User: How does this 71-residue minibinder sit on the SCP2 domain of mouse peroxisomal multifunctional enzyme type 2?

Target: SALVFGEIGRRLKSVGREVVKKANAVFEWHITKGGTVAAKWTIDLKSGSGEVYQGPAKGSADVTIIISDEDFMEVVFGKLDPQKAFFSGRLKARGNIMLSQKLQMILKDYAKL

Starting design: SSPEEEKEFREAMAQLFKALQRYAKRNAGKDPERVNEEFTIAYLMIIMGMLLAKSPKRMKKFILSFIKMLQ

The two are predicted to dock like this:
């Protein structure tokens, strides 16, 4: 999974300011192996052009995601539908209450077009 | 991606917005935690699609599947 987080970090150099404006959130990923957390990664989309780093969020996280390394790779490469992973318990995510407002703003922008 | 694919993606996003609003209206009084989880997963799917450069066509498929599961 580390290579994917690295690629996201590289992509933020080109799209980060726009994605930060839309997301305005910090994502903390708990990547598991054998049922225990093997790595934590943070995608910070709350300021600047964004940042990806290994470890827990330096401040507070707005979304915490728990997924195995294998399932993460399957989701990223399109072999596992993220919603199906959620319903089967393979992906767990907890977000703060402000996320519904953030989502509605994003969807409203798309619906106008 | 083609202009038609981009339009279909935007239409799917509008459908998702309406489906989530209907889901929340039906369920917020009974299971507010589940409503929050559904919004969180939808939000995560959309943001990660942007970060991973997923095509409009692939995103449309995920969105339509999500809408089905909300029914």
């Amino acid at each position: 999974s580390a290579l994917v987080f690295g690629e996201i970090g590289r992509r933020l150099k080109s799209v980060g300011r726009e994605v930060v404006k839309k997301a305005n959130a910090v994502f903390e990923w708990h990547i598991t192996k054998g049922g225990t957390v093997a790595a934590k990664w943070t995608i910070d989309l709350k300021s600047g052009s964004g940042e990806v780093y290994q470890g827990p969020a330096k401040g507070s996280a707005d979304v915490t995601i728990i997924i195995s390394d294998e399932d993460f790779m399957e989701v990223v490469f399109g072999k596992l539908d993220p919603q199906k992973a959620f319903f089967s318990g393979r992906l767990k995510a907890r977000g703060n209450i402000m996320l519904s407002q953030k989502l509605q703003m994003i969807l409203k922008d798309y619906a106008k077009l | 991606s083609s202009p038609e694919e981009e339009k279909e993606f935007r239409e799917a996003m509008a459908q998702l917005f309406k489906a989530l609003q209907r889901y929340a209206k039906r369920n917020a009084g009974k299971d507010p935690e589940r409503v929050n989880e559904e919004f969180t997963i939808a939000y995560l799917m959309i943001i990660m699609g942007m970060l991973l450069a997923k095509s409009p066509k692939r995103m449309k498929k995920f969105i339509l599947s999500f809408i089905k599961m909300l029914q």

Model: Its second helix lies along a hydrophobic groove, setting Y43, L44 and I47 against target F27 and nearby residues. The first helix meets target L107 and Y110, and the third covers target P82, Q83 and F87. All structures and binding outcomes here are computed, not measured.

User: What does K54L do?

Model: It is expected to make little difference. In a binder loop, lysine hydrogen-bonds to the backbone of target V76, while leucine finds no lasting partner. That bond seems dispensable, and the start remains the working design.

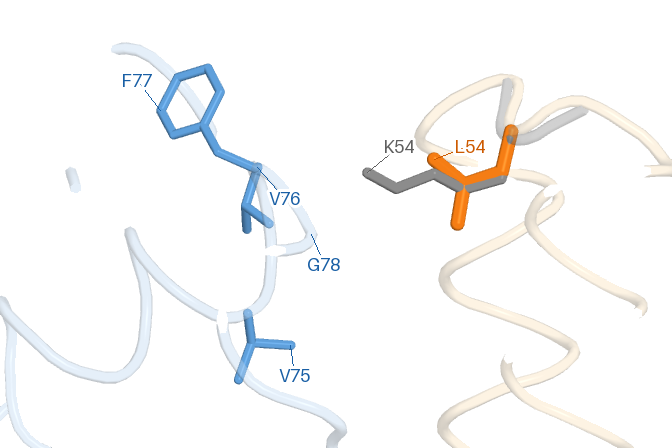
K54L is shown near target V76 and F77, with the old side chain gray, the new one orange and target residues blue. Dashes in these pictures mark polar contacts in a single prediction; some don't hold up in repeat predictions, and the text doesn't count them.

User: And T40Y?

Model: This substitution is expected to hurt. On the second helix, threonine nestles against target A93, G95 and L99. Tyrosine leaves A93, reaches S100 and hydrogen-bonds to the G95 and N96 backbone, while binder N36 loses its bond to G95. The ring may be too bulky here, so T40 stays.

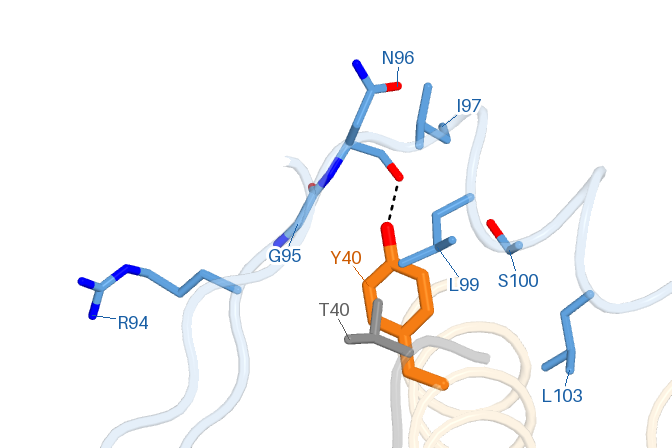
T40Y is shown with target G95, N96, L99 and S100.

User: How about M69L?

Model: Predicted binding holds level. Leucine keeps the third helix against target Q83 and F87 and adds K84, apparently an even exchange of hydrophobic side chains. It is not carried forward.

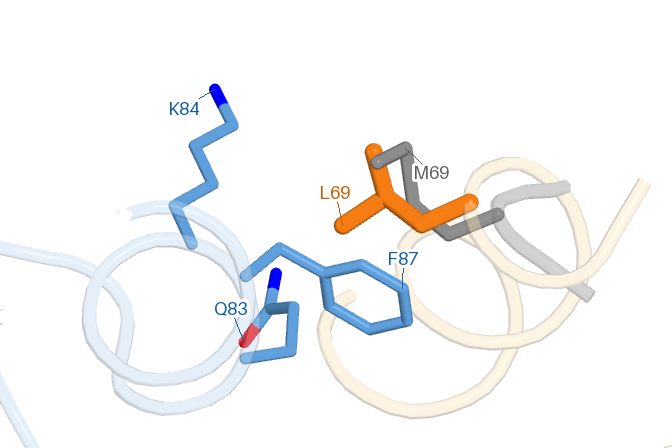
M69L appears beside target Q83, K84 and F87.

User: What happens with F9L/I41F?

Model: The pair is expected to help slightly, and becomes the working design. On the first helix, either residue at position 9 touches target Y110. On the second, isoleucine meets only target F86, whereas phenylalanine also reaches P82, Q83 and L91. The ring may fill that patch better, but neither substitution is tested alone.

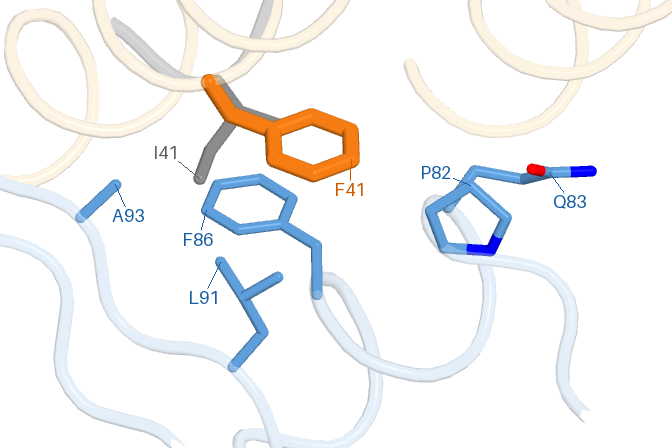
I41F is shown among target P82, Q83, F86 and L91.

User: What about A14Y?

Model: No real change is expected, so alanine stays. It only grazes target A111 from the first helix, while tyrosine rests on L113, at the very end of the target chain.

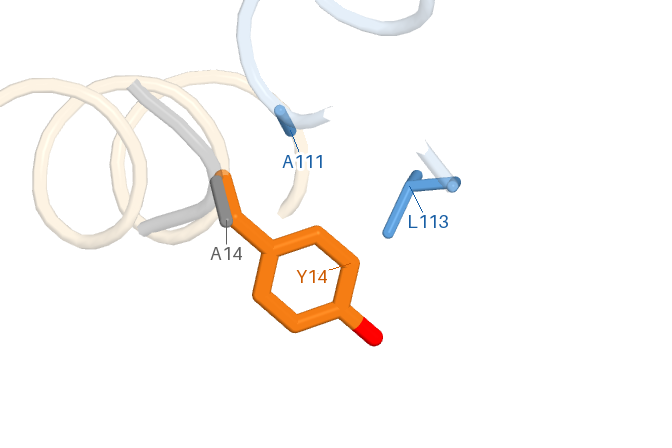
A14Y appears with target A111 and L113.

User: And A53G?

Model: A slight benefit is expected, and glycine joins the working design. Both residues merely brush target R11 from the loop after the second helix, although binder L51 regains contact with target I8. A more flexible loop might let the helix end settle, but the contacts leave the cause unclear.

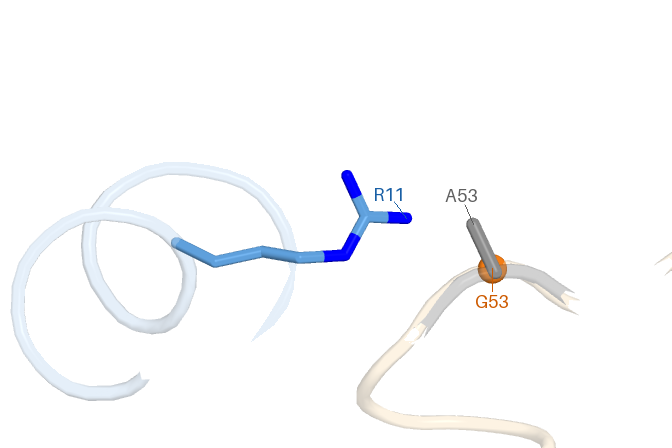
A53G is shown near target R11.

User: How does E38Y fare?

Model: It is expected to be neutral and is not kept. Glutamate on the second helix lies against target F86 and F87; tyrosine touches only F86. Offering this aromatic patch a ring from here brings no apparent gain.

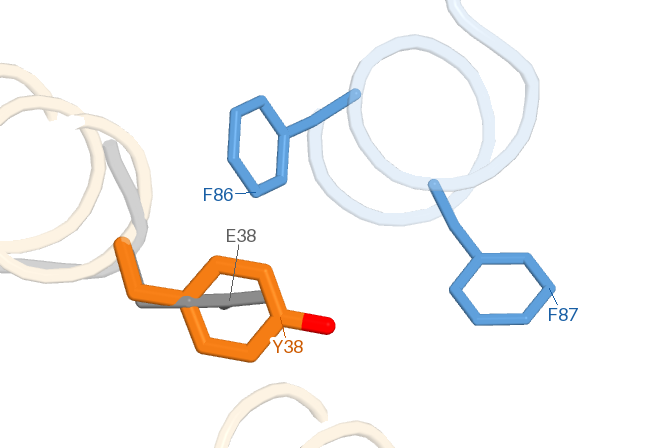
E38Y appears beside target F86 and F87.

User: What does R10K do?

Model: It should neither help nor hurt in the predictions, so arginine remains. Lysine preserves the positive charge on the first helix and the contact with target Y110, but gives up A111.

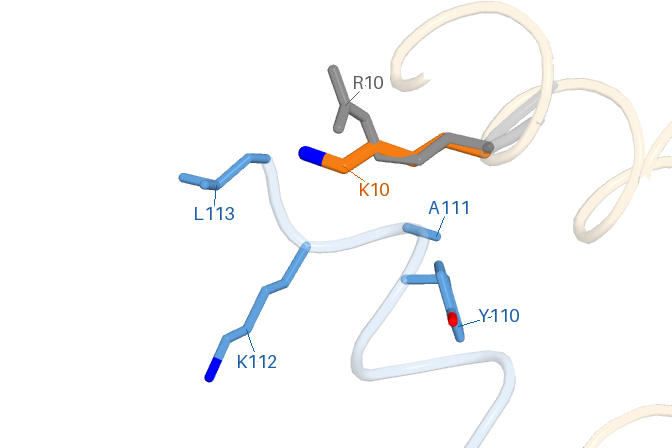
R10K is shown with target Y110, A111, K112 and L113.

User: And R10K/M13L?

Model: This mutant is expected to match the working design, which stays unchanged. Here lysine touches target Y110 and A111, as arginine does, and adds hydrogen bonds to their backbone. Nearby, leucine covers target L107 and Y110 just as methionine does. Extra hydrogen bonds need not improve a design.

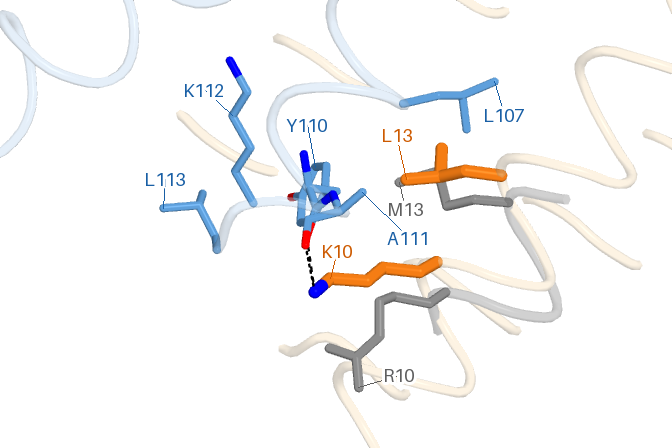
R10K/M13L appears alongside target L107, Y110 and A111.

User: What about A14I/M69V?

Model: Little change is expected, and neither is kept. Isoleucine skims target L107, where alanine now has no stable contact. The shorter valine holds target F87 but loses methionine's reach to Q83 and K84. Both effects could be small, or they could cancel.

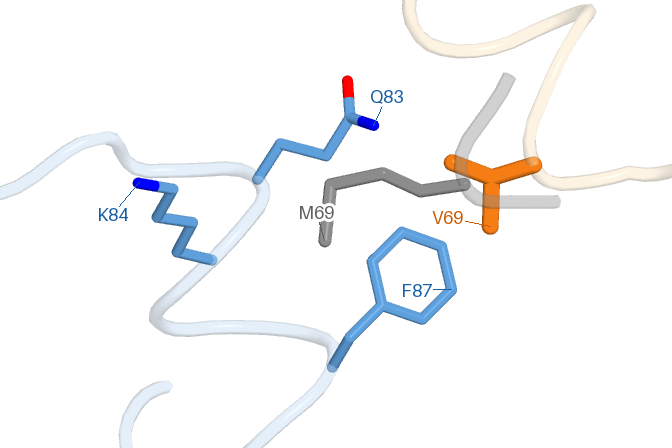
M69V is shown with target Q83, K84 and F87.

User: How does E37W fare?

Model: It is expected to hurt badly, so glutamate stays. Both side chains meet target F86 from the second helix, but with tryptophan, binder R34 and F66 lose touch with F86. The large ring may disturb its neighbours, though the contacts do not explain so large a drop.

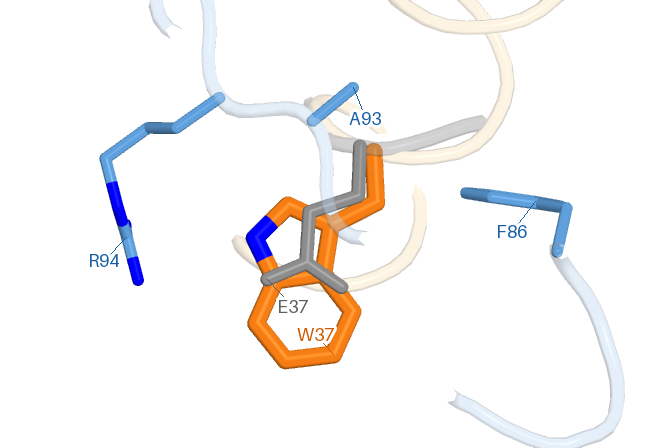
E37W appears near target F86, A93 and R94.

User: And E38V?

Model: Valine is expected to help, and enters the working design. It keeps glutamate's contact with target F86 and drops F87, while binder F66 shifts from target F86 to Q83. A compact nonpolar side chain may suit this spot. Removing the charge is probably not enough, since tyrosine does that without benefit.

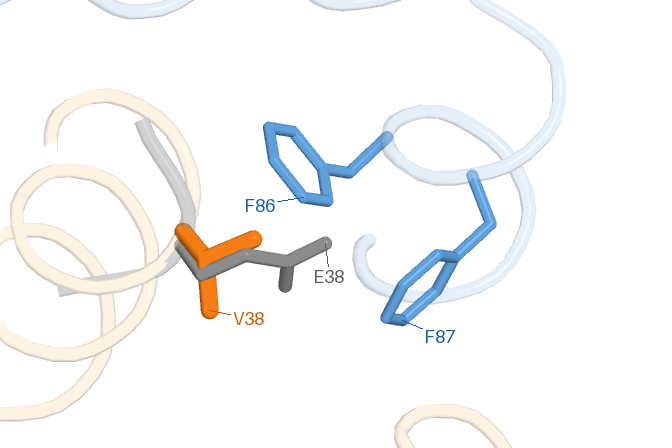
E38V is shown beside target F86 and F87.

User: What happens with T40E/S65T?

Model: Together they are expected to hurt, and both are set aside. Glutamate loses T40's contacts with target V63 and A93, and hydrogen-bonds to the backbone of N96 instead of G95. On the third helix, T65 still touches target Q83 but lacks serine's hydrogen bond to it. A charge in the groove, the missing bond, or both could be responsible.

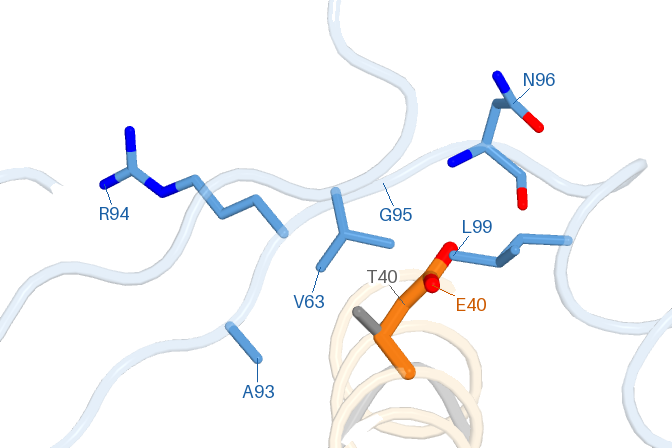
T40E appears among target V63, A93, G95, N96 and L99.

User: What about E33Y/L44E?

Model: This mutant is expected to hurt and is not adopted. On the second helix, E33 has only a glancing contact with target R94, and tyrosine has no steady one. E44 meets the same target F27, W29 and I65 as leucine. Burying a carboxylate there is the likelier cost, though the substitutions are not tested separately.

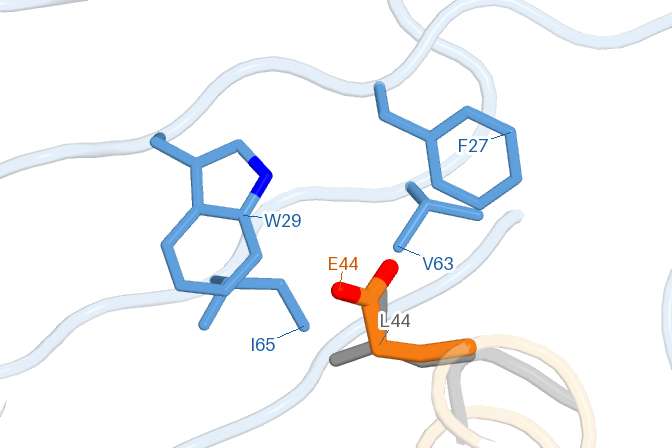
L44E is shown with target F27, W29, V63 and I65.

User: Which design is best overall?

Model: The one carrying F9L/E38V/I41F/A53G. Its predicted binding is far better than the start's, and its interface is modelled with confidence.

Final design: SSPEEEKELREAMAQLFKALQRYAKRNAGKDPERVNEVFTFAYLMIIMGMLLGKSPKRMKKFILSFIKMLQ

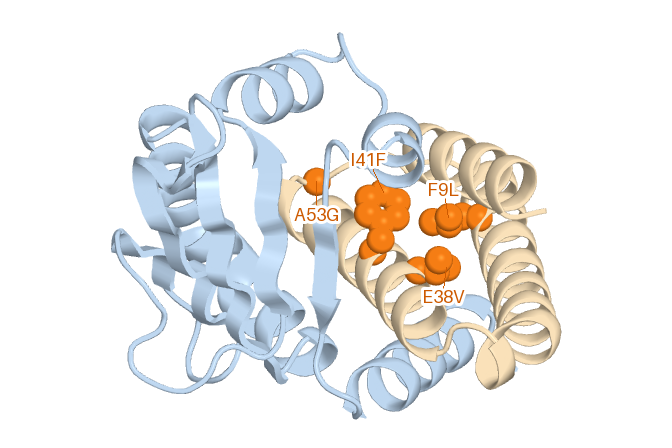
The final complex is shown with the target pale blue, the binder pale orange and side chains that differ from the start as orange spheres.

User: What does this target want from a binder?

Model: The predictions favor a largely hydrophobic central helix, with binder Y43, L44, I47 and M48 in the groove around target F27 and W29. Binder position 40 suits a small hydrogen-bonding residue such as threonine, next to target G95. Around target F86, they favor compact, nonpolar valine at binder position 38 and possibly phenylalanine at 41.

On the flanks, methionine or leucine serves at binder position 13, against target L107 and Y110, and at 69, against target Q83 and F87. Binder positions 10, 14 and 54 tolerate the substitutions tried, and glycine at 53 is slightly preferred.

The predictions argue against tryptophan at 37 and tyrosine at 40 and, less certainly because the evidence comes from paired substitutions, against negative charge at 40 or 44.